The target was a plasmid stabilization protein, or possibly one domain of it, from an unclassified member of the Opitutaceae. Its binding site ran from a beta strand onto neighboring helices, where nonpolar side chains lay among charged ones. The starting design was a largely helical minibinder of 92 residues. All structures and binding effects described here were computed, not measured.

Target sequence: MPPGYDFSLSSKAIRSLLGASTRWRRMTMDAIEQLAGNPFAEADLKESSSEGRTYPVVVRENIIITYWVDHGARIVHVMLIEFVKD

Starting binder: SPEEEEDMRDLPPGELAGRLAKDILELADKNPEAIPAMAAAMDYLEEPEKFSPEKKQEVIDALKRQIKEQKRKGNYKGASTLRRLLRIVKLA

Predicted complex (target, then binder):
Amino acid sequence: MPPGYDFSLSSKAIRSLLGASTRWRRMTMDAIEQLAGNPFAEADLKESSSEGRTYPVVVRENIIITYWVDHGARIVHVMLIEFVKD
Amino acid sequence: SPEEEEDMRDLPPGELAGRLAKDILELADKNPEAIPAMAAAMDYLEEPEKFSPEKKQEVIDALKRQIKEQKRKGNYKGASTLRRLLRIVKLA
Repeated sequence: MPPGYDFSLSSKAIRSLLGASTRWRRMTMDAIEQLAGNPFAEADLKESSSEGRTYPVVVRENIIITYWVDHGARIVHVMLIEFVKD
Repeated sequence: SPEEEEDMRDLPPGELAGRLAKDILELADKNPEAIPAMAAAMDYLEEPEKFSPEKKQEVIDALKRQIKEQKRKGNYKGASTLRRLLRIVKLA
């Protein structure tokens, strides 16, 4: 199995995690590590930015992770983390 | 230390931030009193142009106070994390 990628978090993503409970932080970090471990996996959906770029998005339970994959640097860049209430 | 410098010197900014993120979140879990200073730092780094020099200094001072508090508690790893975050804030 090829090794996975590293990951990075934007300041906005870190800020979201700082406001979350310890349980939600741990669940989110596990999901991010899984993303970085399989950077070629199909995303659940795509979101467009105001500049027209399309970002893959994964949904894990009530956690929405918007990211992009930098294949040159072998990094998954997490741009946004959102927690959805039921 | 040479190990600390090696961990930082060859990483692009995104990888350095990602590496620090795990340490920031660990500190948040173990010492929630550090969260307001770290959150203020993230707010600054997200939109530094929206901060006056005085508001930037308030973030710096909050981080410095938490560095001293973590050292007082014997949490030298947490203090080191905050010093690295402080350096990033000062460079931005």

At the outset, the binder's second helix lay against target F7, L9, I14, L17 and M29, and its third helix against target S11, K12, R15 and L18. Each variant was compared with the reference, the best design up to that point.

The first replacement, R65K, left predicted binding about the same. Neither arginine nor lysine at this spot in the binder's fourth helix kept steady contact with the target. Elsewhere, binder K22 lost its salt bridge to target E33, at no apparent cost.

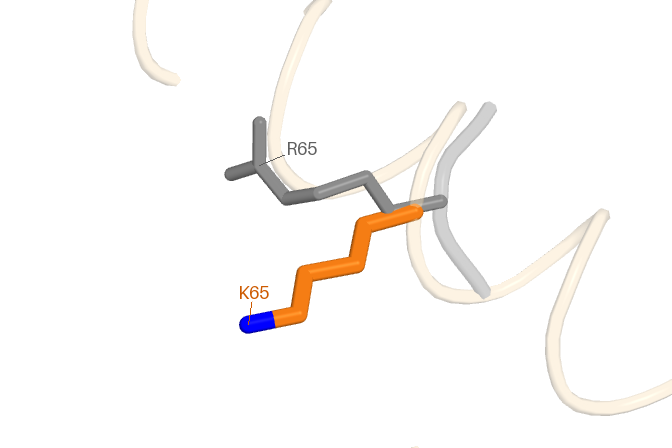
Binder replacement R65K, with no target residue near enough to draw; close-ups show the old side chain in gray, the new in orange and target residues in blue. Dashes in these pictures mark polar contacts in a single prediction; some don't hold up in repeat predictions, and the text doesn't count them.

E46Q was expected neither to help nor to hurt. The glutamate, in the binder's third helix, had hydrogen bonded to target S11 through both backbone and side chain, and to the backbone of target K12. Glutamine rested against both residues without those bonds, which therefore seemed dispensable here.

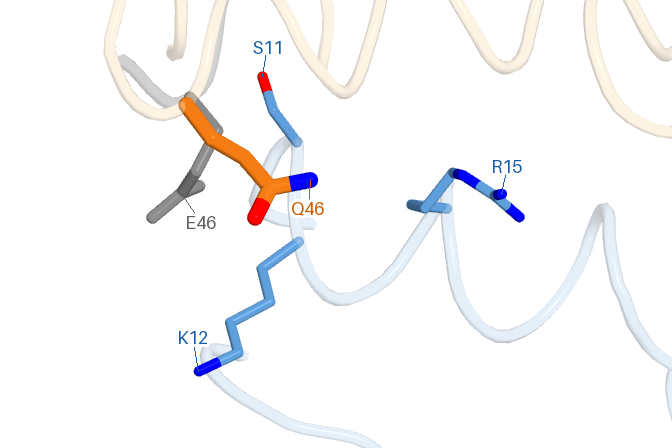
E46Q beside target S11, K12 and R15.

With D43W, the design was about as likely to bind, by the model. Binder D43, on the same helix, had formed a salt bridge with target R15, which tryptophan only grazed. Binder E46 paired with that arginine instead, perhaps making up for the loss.

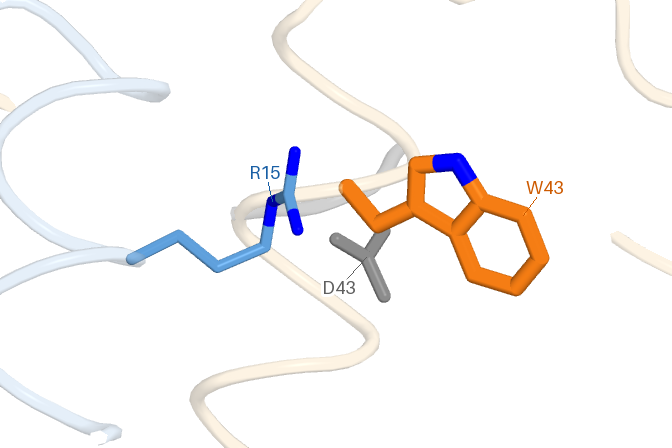
D43W beside target R15.

L25K, in the second helix, made no real difference to predicted binding. Leucine had sat against target L17 and M29, while lysine lay along target R25, R26 and M29. Lysine's hydrocarbon stem can do some of a leucine's work, and new contacts from binder I24 to target I14 and L18 may also have compensated.

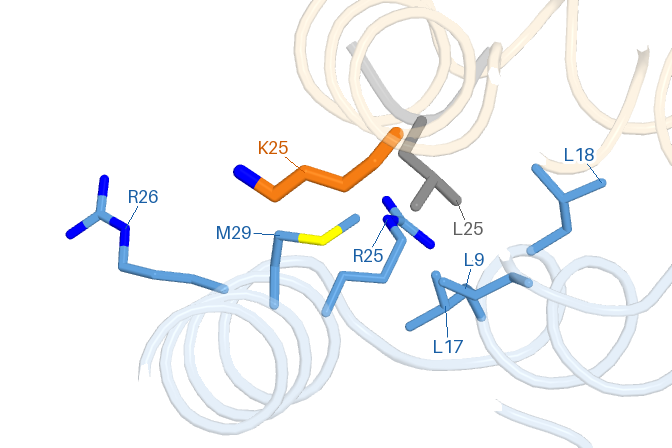
L25K among target L9, L17, L18, R25, R26 and M29.

The charge reversal K22D gave a comparable predicted binder. The second-helix lysine had leaned on target F7 and paired with target E33, whereas the short aspartate merely brushed target F7 and M29. This suggested that the salt bridge contributed little.

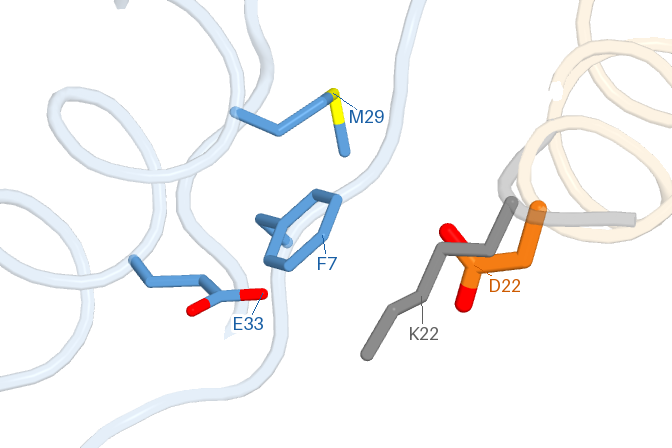
K22D near target F7, M29 and E33.

I35Q was expected to hurt. Isoleucine, in the binder's third helix, had made a nonpolar contact with target L18. Glutamine kept touching that leucine and added a hydrogen bond to its backbone, but the bond may not have repaid the cost of placing a polar amide against a greasy surface.

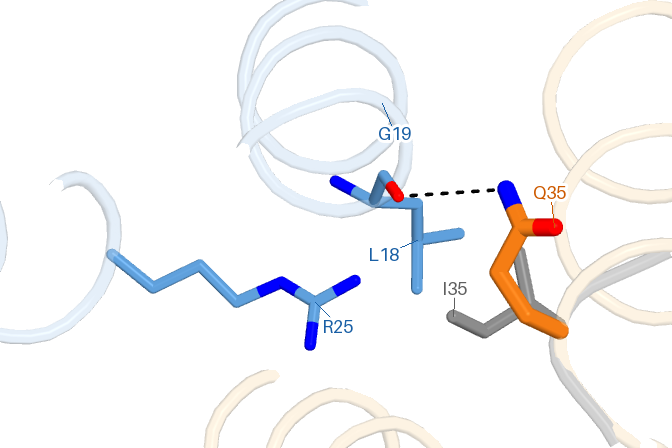
I35Q with target L18, G19 and R25.

E46S produced a better predicted binder and became the reference. Serine kept both kinds of hydrogen bond to target S11 and stayed against target K12, though the bond to K12's backbone was absent, as was the salt bridge from binder K22. Since glutamine had brought no gain, removing the charge was unlikely to be the whole explanation. A short hydroxyl side chain may have bonded to S11 with less flexibility to give up. Later variants all carried S46.

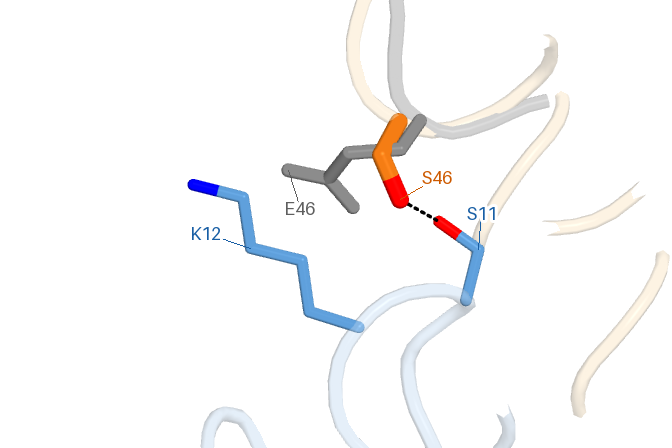
E46S against target S11 and K12.

A21K made the design less likely to bind, by the model. The small alanine in the second helix had nestled against target L9 and I14. Lysine lost I14, lay against target F7 and L9, and hydrogen bonded to the backbone of F7, while the binder shifted on the target. This close nonpolar fit probably had little room for a long, charged side chain.

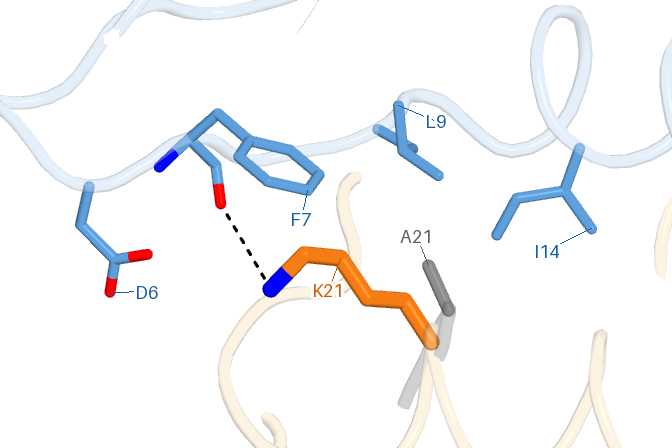
A21K with target D6, F7, L9 and I14.

Predicted binding held steady with L25V. Valine preserved the leucine's contacts with target L17 and M29 and also touched target R25, although binder D29 and S46 each lost a hydrogen bond. Together with the lysine variant, this suggested that binder position 25 was fairly forgiving.

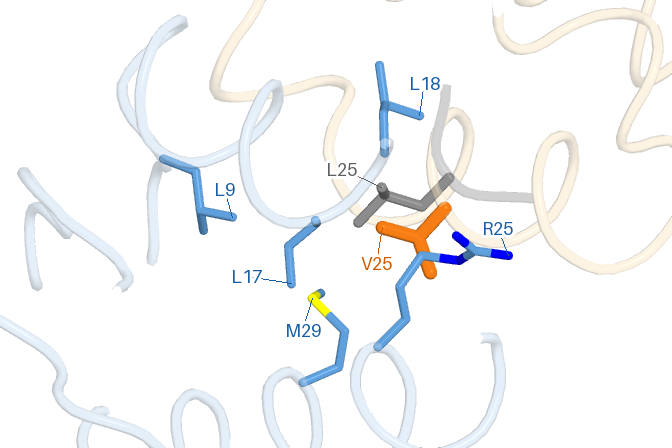
L25V among target L9, L17, L18, R25 and M29.

K22G was also about neutral in the model. Removing the side chain ended its contact with target F7, and binder L25 came away from target M29. As with aspartate, the design appeared to manage without the lysine.

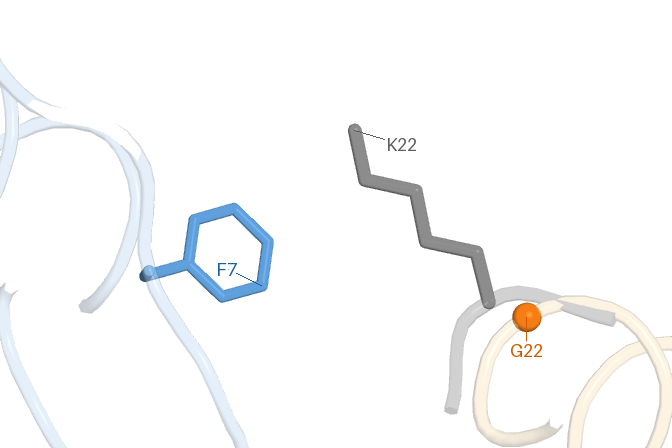
K22G near target F7.

For G14H, the expected effect was negligible. This glycine, in a loop ahead of the binder's short strand, had only skimmed target L9 and S11. Histidine found no lasting partner on the target, so its ring had little to add.

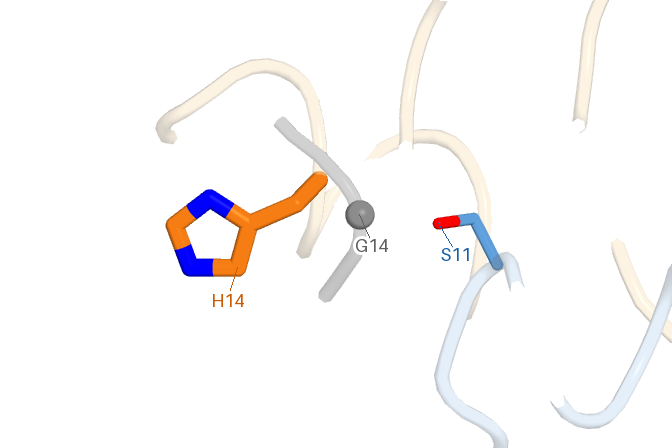
G14H near target S11.

M42W was a far poorer predicted binder. Methionine, in the middle of the third helix, had fitted against target S11, I14 and R15, and tryptophan touched the same residues. Around it, binder L16 and G18 gained backbone hydrogen bonds, but binder A21 left target I14, D29 lost its bond to target T22, and S46 left target K12. The bulky, rigid ring system may have wedged the helices out of their seating.

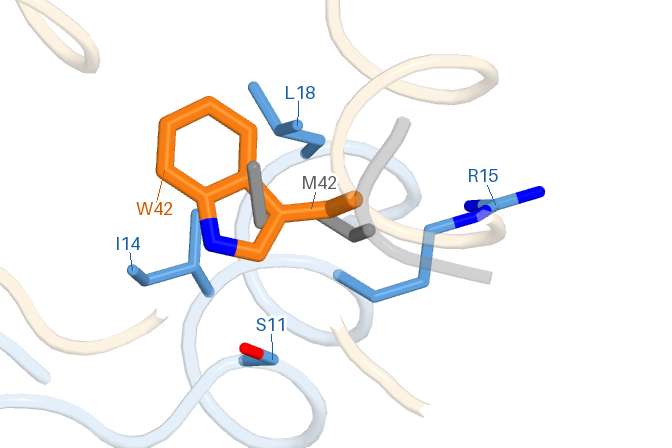
M42W against target S11, I14, R15 and L18.

M42H left the design roughly as likely to bind, by the model. Histidine retained target S11 and I14 and touched L18 in place of R15. Binder G14 and E15 gained hydrogen bonds to target S11 and H77, respectively, while binder A21 and S46 lost contacts. Tolerance of this smaller ring suggested that tryptophan's problem had been its size.

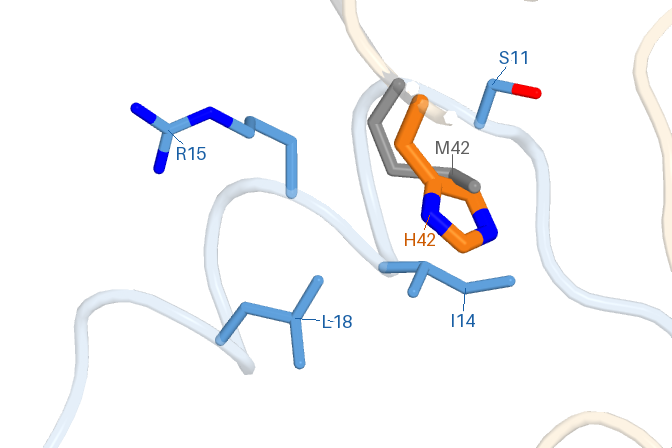
M42H against target S11, I14, R15 and L18.

G18I brought no clear change in predicted binding. The glycine, early in the second helix, had been only just within reach of target L9 and I14. Isoleucine settled on target F7, and binder L11 and P12 reached target S8 and H77. Binder K22 lost F7, however, so the gains may have been partly a trade.

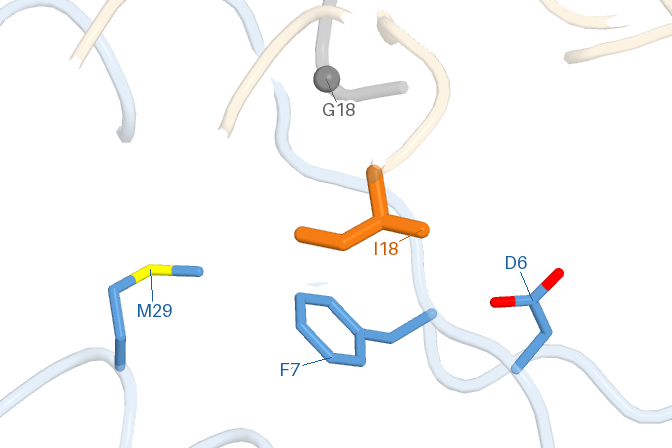
G18I with target D6, F7 and M29, the old binder overlaid on the new pose.

L45I yielded a predicted binder on a par with the reference. Both isomers made only glancing contact with target S11 from the third helix, so moving the side chain's branch point altered little at the interface.

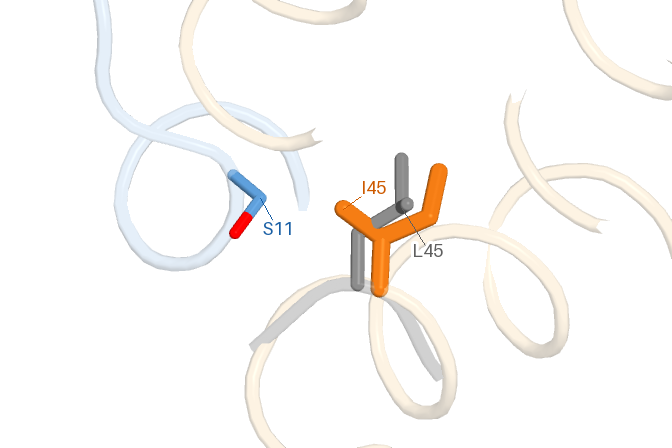
L45I near target S11.

D43Y was expected to hurt badly. Tyrosine lay against target R15 but could not replace the aspartate's salt bridge. Binder A39 also lost contact with R15, and binder S46 lost its side-chain hydrogen bond to target S11. Tryptophan had been tolerated here when binder E46 could take over the salt bridge, something serine could not do. The arginine may have needed an acidic partner, though the two variants differed in both ring and background.

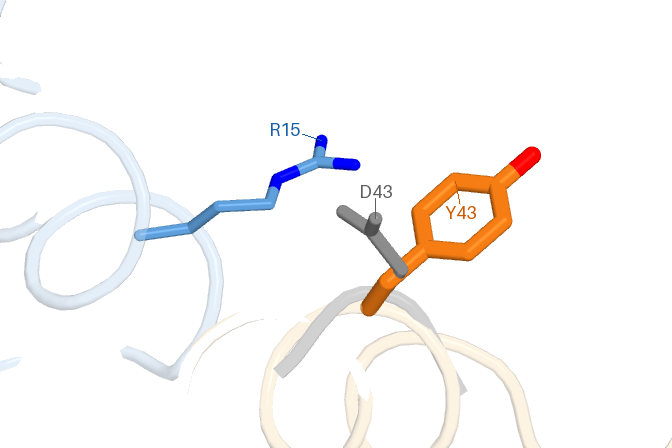
D43Y beside target R15.

With E15F, the design was more likely to bind, by the model, and this variant became the reference. The glutamate, on the binder's short strand, had no steady target contact in the previous reference, and in the starting design it had sat near the like-charged target D6. Phenylalanine spread across target S8, L9, S10, H77 and M79. The preceding binder loop engaged too, with R9 forming a salt bridge to target D6, L11 touching target S8, and P12 touching target W68. The ring probably anchored this segment by covering a patch of sheet that suited a flat, nonpolar group better than a carboxylate.

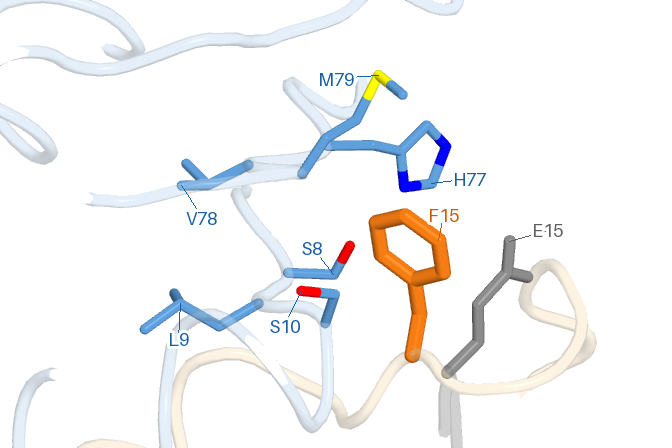
E15F against target S8, L9, S10, H77, V78 and M79.

K22R, made with both F15 and S46 in place, was expected to have little effect. In this reference, lysine touched target F7 and M29 and again paired with target E33. Arginine kept F7 and the salt bridge but not M29, a conservative change at an already tolerant position.

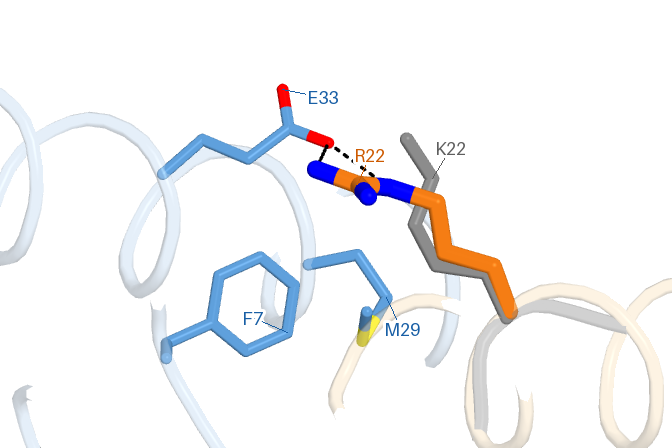
K22R with target F7, M29 and E33.

The best design overall carried E15F+E46S. It was a far better predicted binder than the start, and its interface was modelled with confidence.

Final binder: SPEEEEDMRDLPPGFLAGRLAKDILELADKNPEAIPAMAAAMDYLSEPEKFSPEKKQEVIDALKRQIKEQKRKGNYKGASTLRRLLRIVKLA

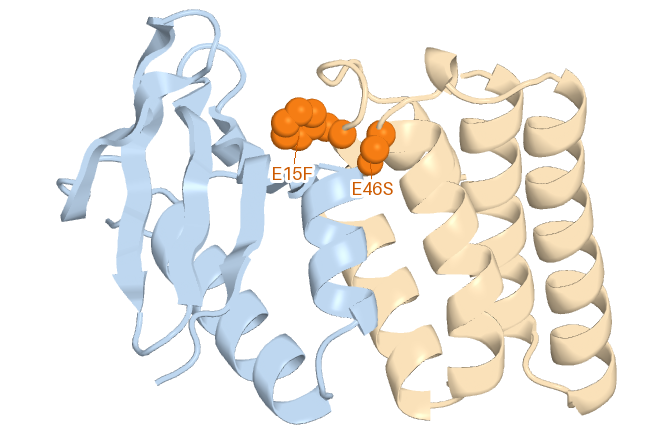
The final complex, with the target in pale blue, the binder in pale orange and the side chains changed by E15F+E46S as orange spheres.

For this target, the predictions favored a binder that engaged both the sheet and the helices. On the sheet, they favored phenylalanine over glutamate at binder position 15, covering the patch around target H77 and M79. In the final model, the backbones of binder G14, L16 and G18 hydrogen bonded to those of target S11, L9 and F7, and binder R9, L11 and P12 extended the contact.

On the binder's helices, the predictions favored a small residue at 21 against target L9 and I14, a nonpolar one at 35 near target L18, and a medium-sized one such as methionine at 42. They also favored an acid at 43 facing target R15 and a short hydrogen-bonding serine at 46 beside target S11. Binder positions 14, 18, 22, 25, 45 and 65 tolerated the replacements tried.

The changes to avoid, by the model, were a long charged side chain at 21, a polar amide at 35, a very bulky ring at 42, and probably leaving target R15 without an acidic partner. Extra hydrogen bonds were not enough to improve predicted binding when the side chain suited its surroundings poorly.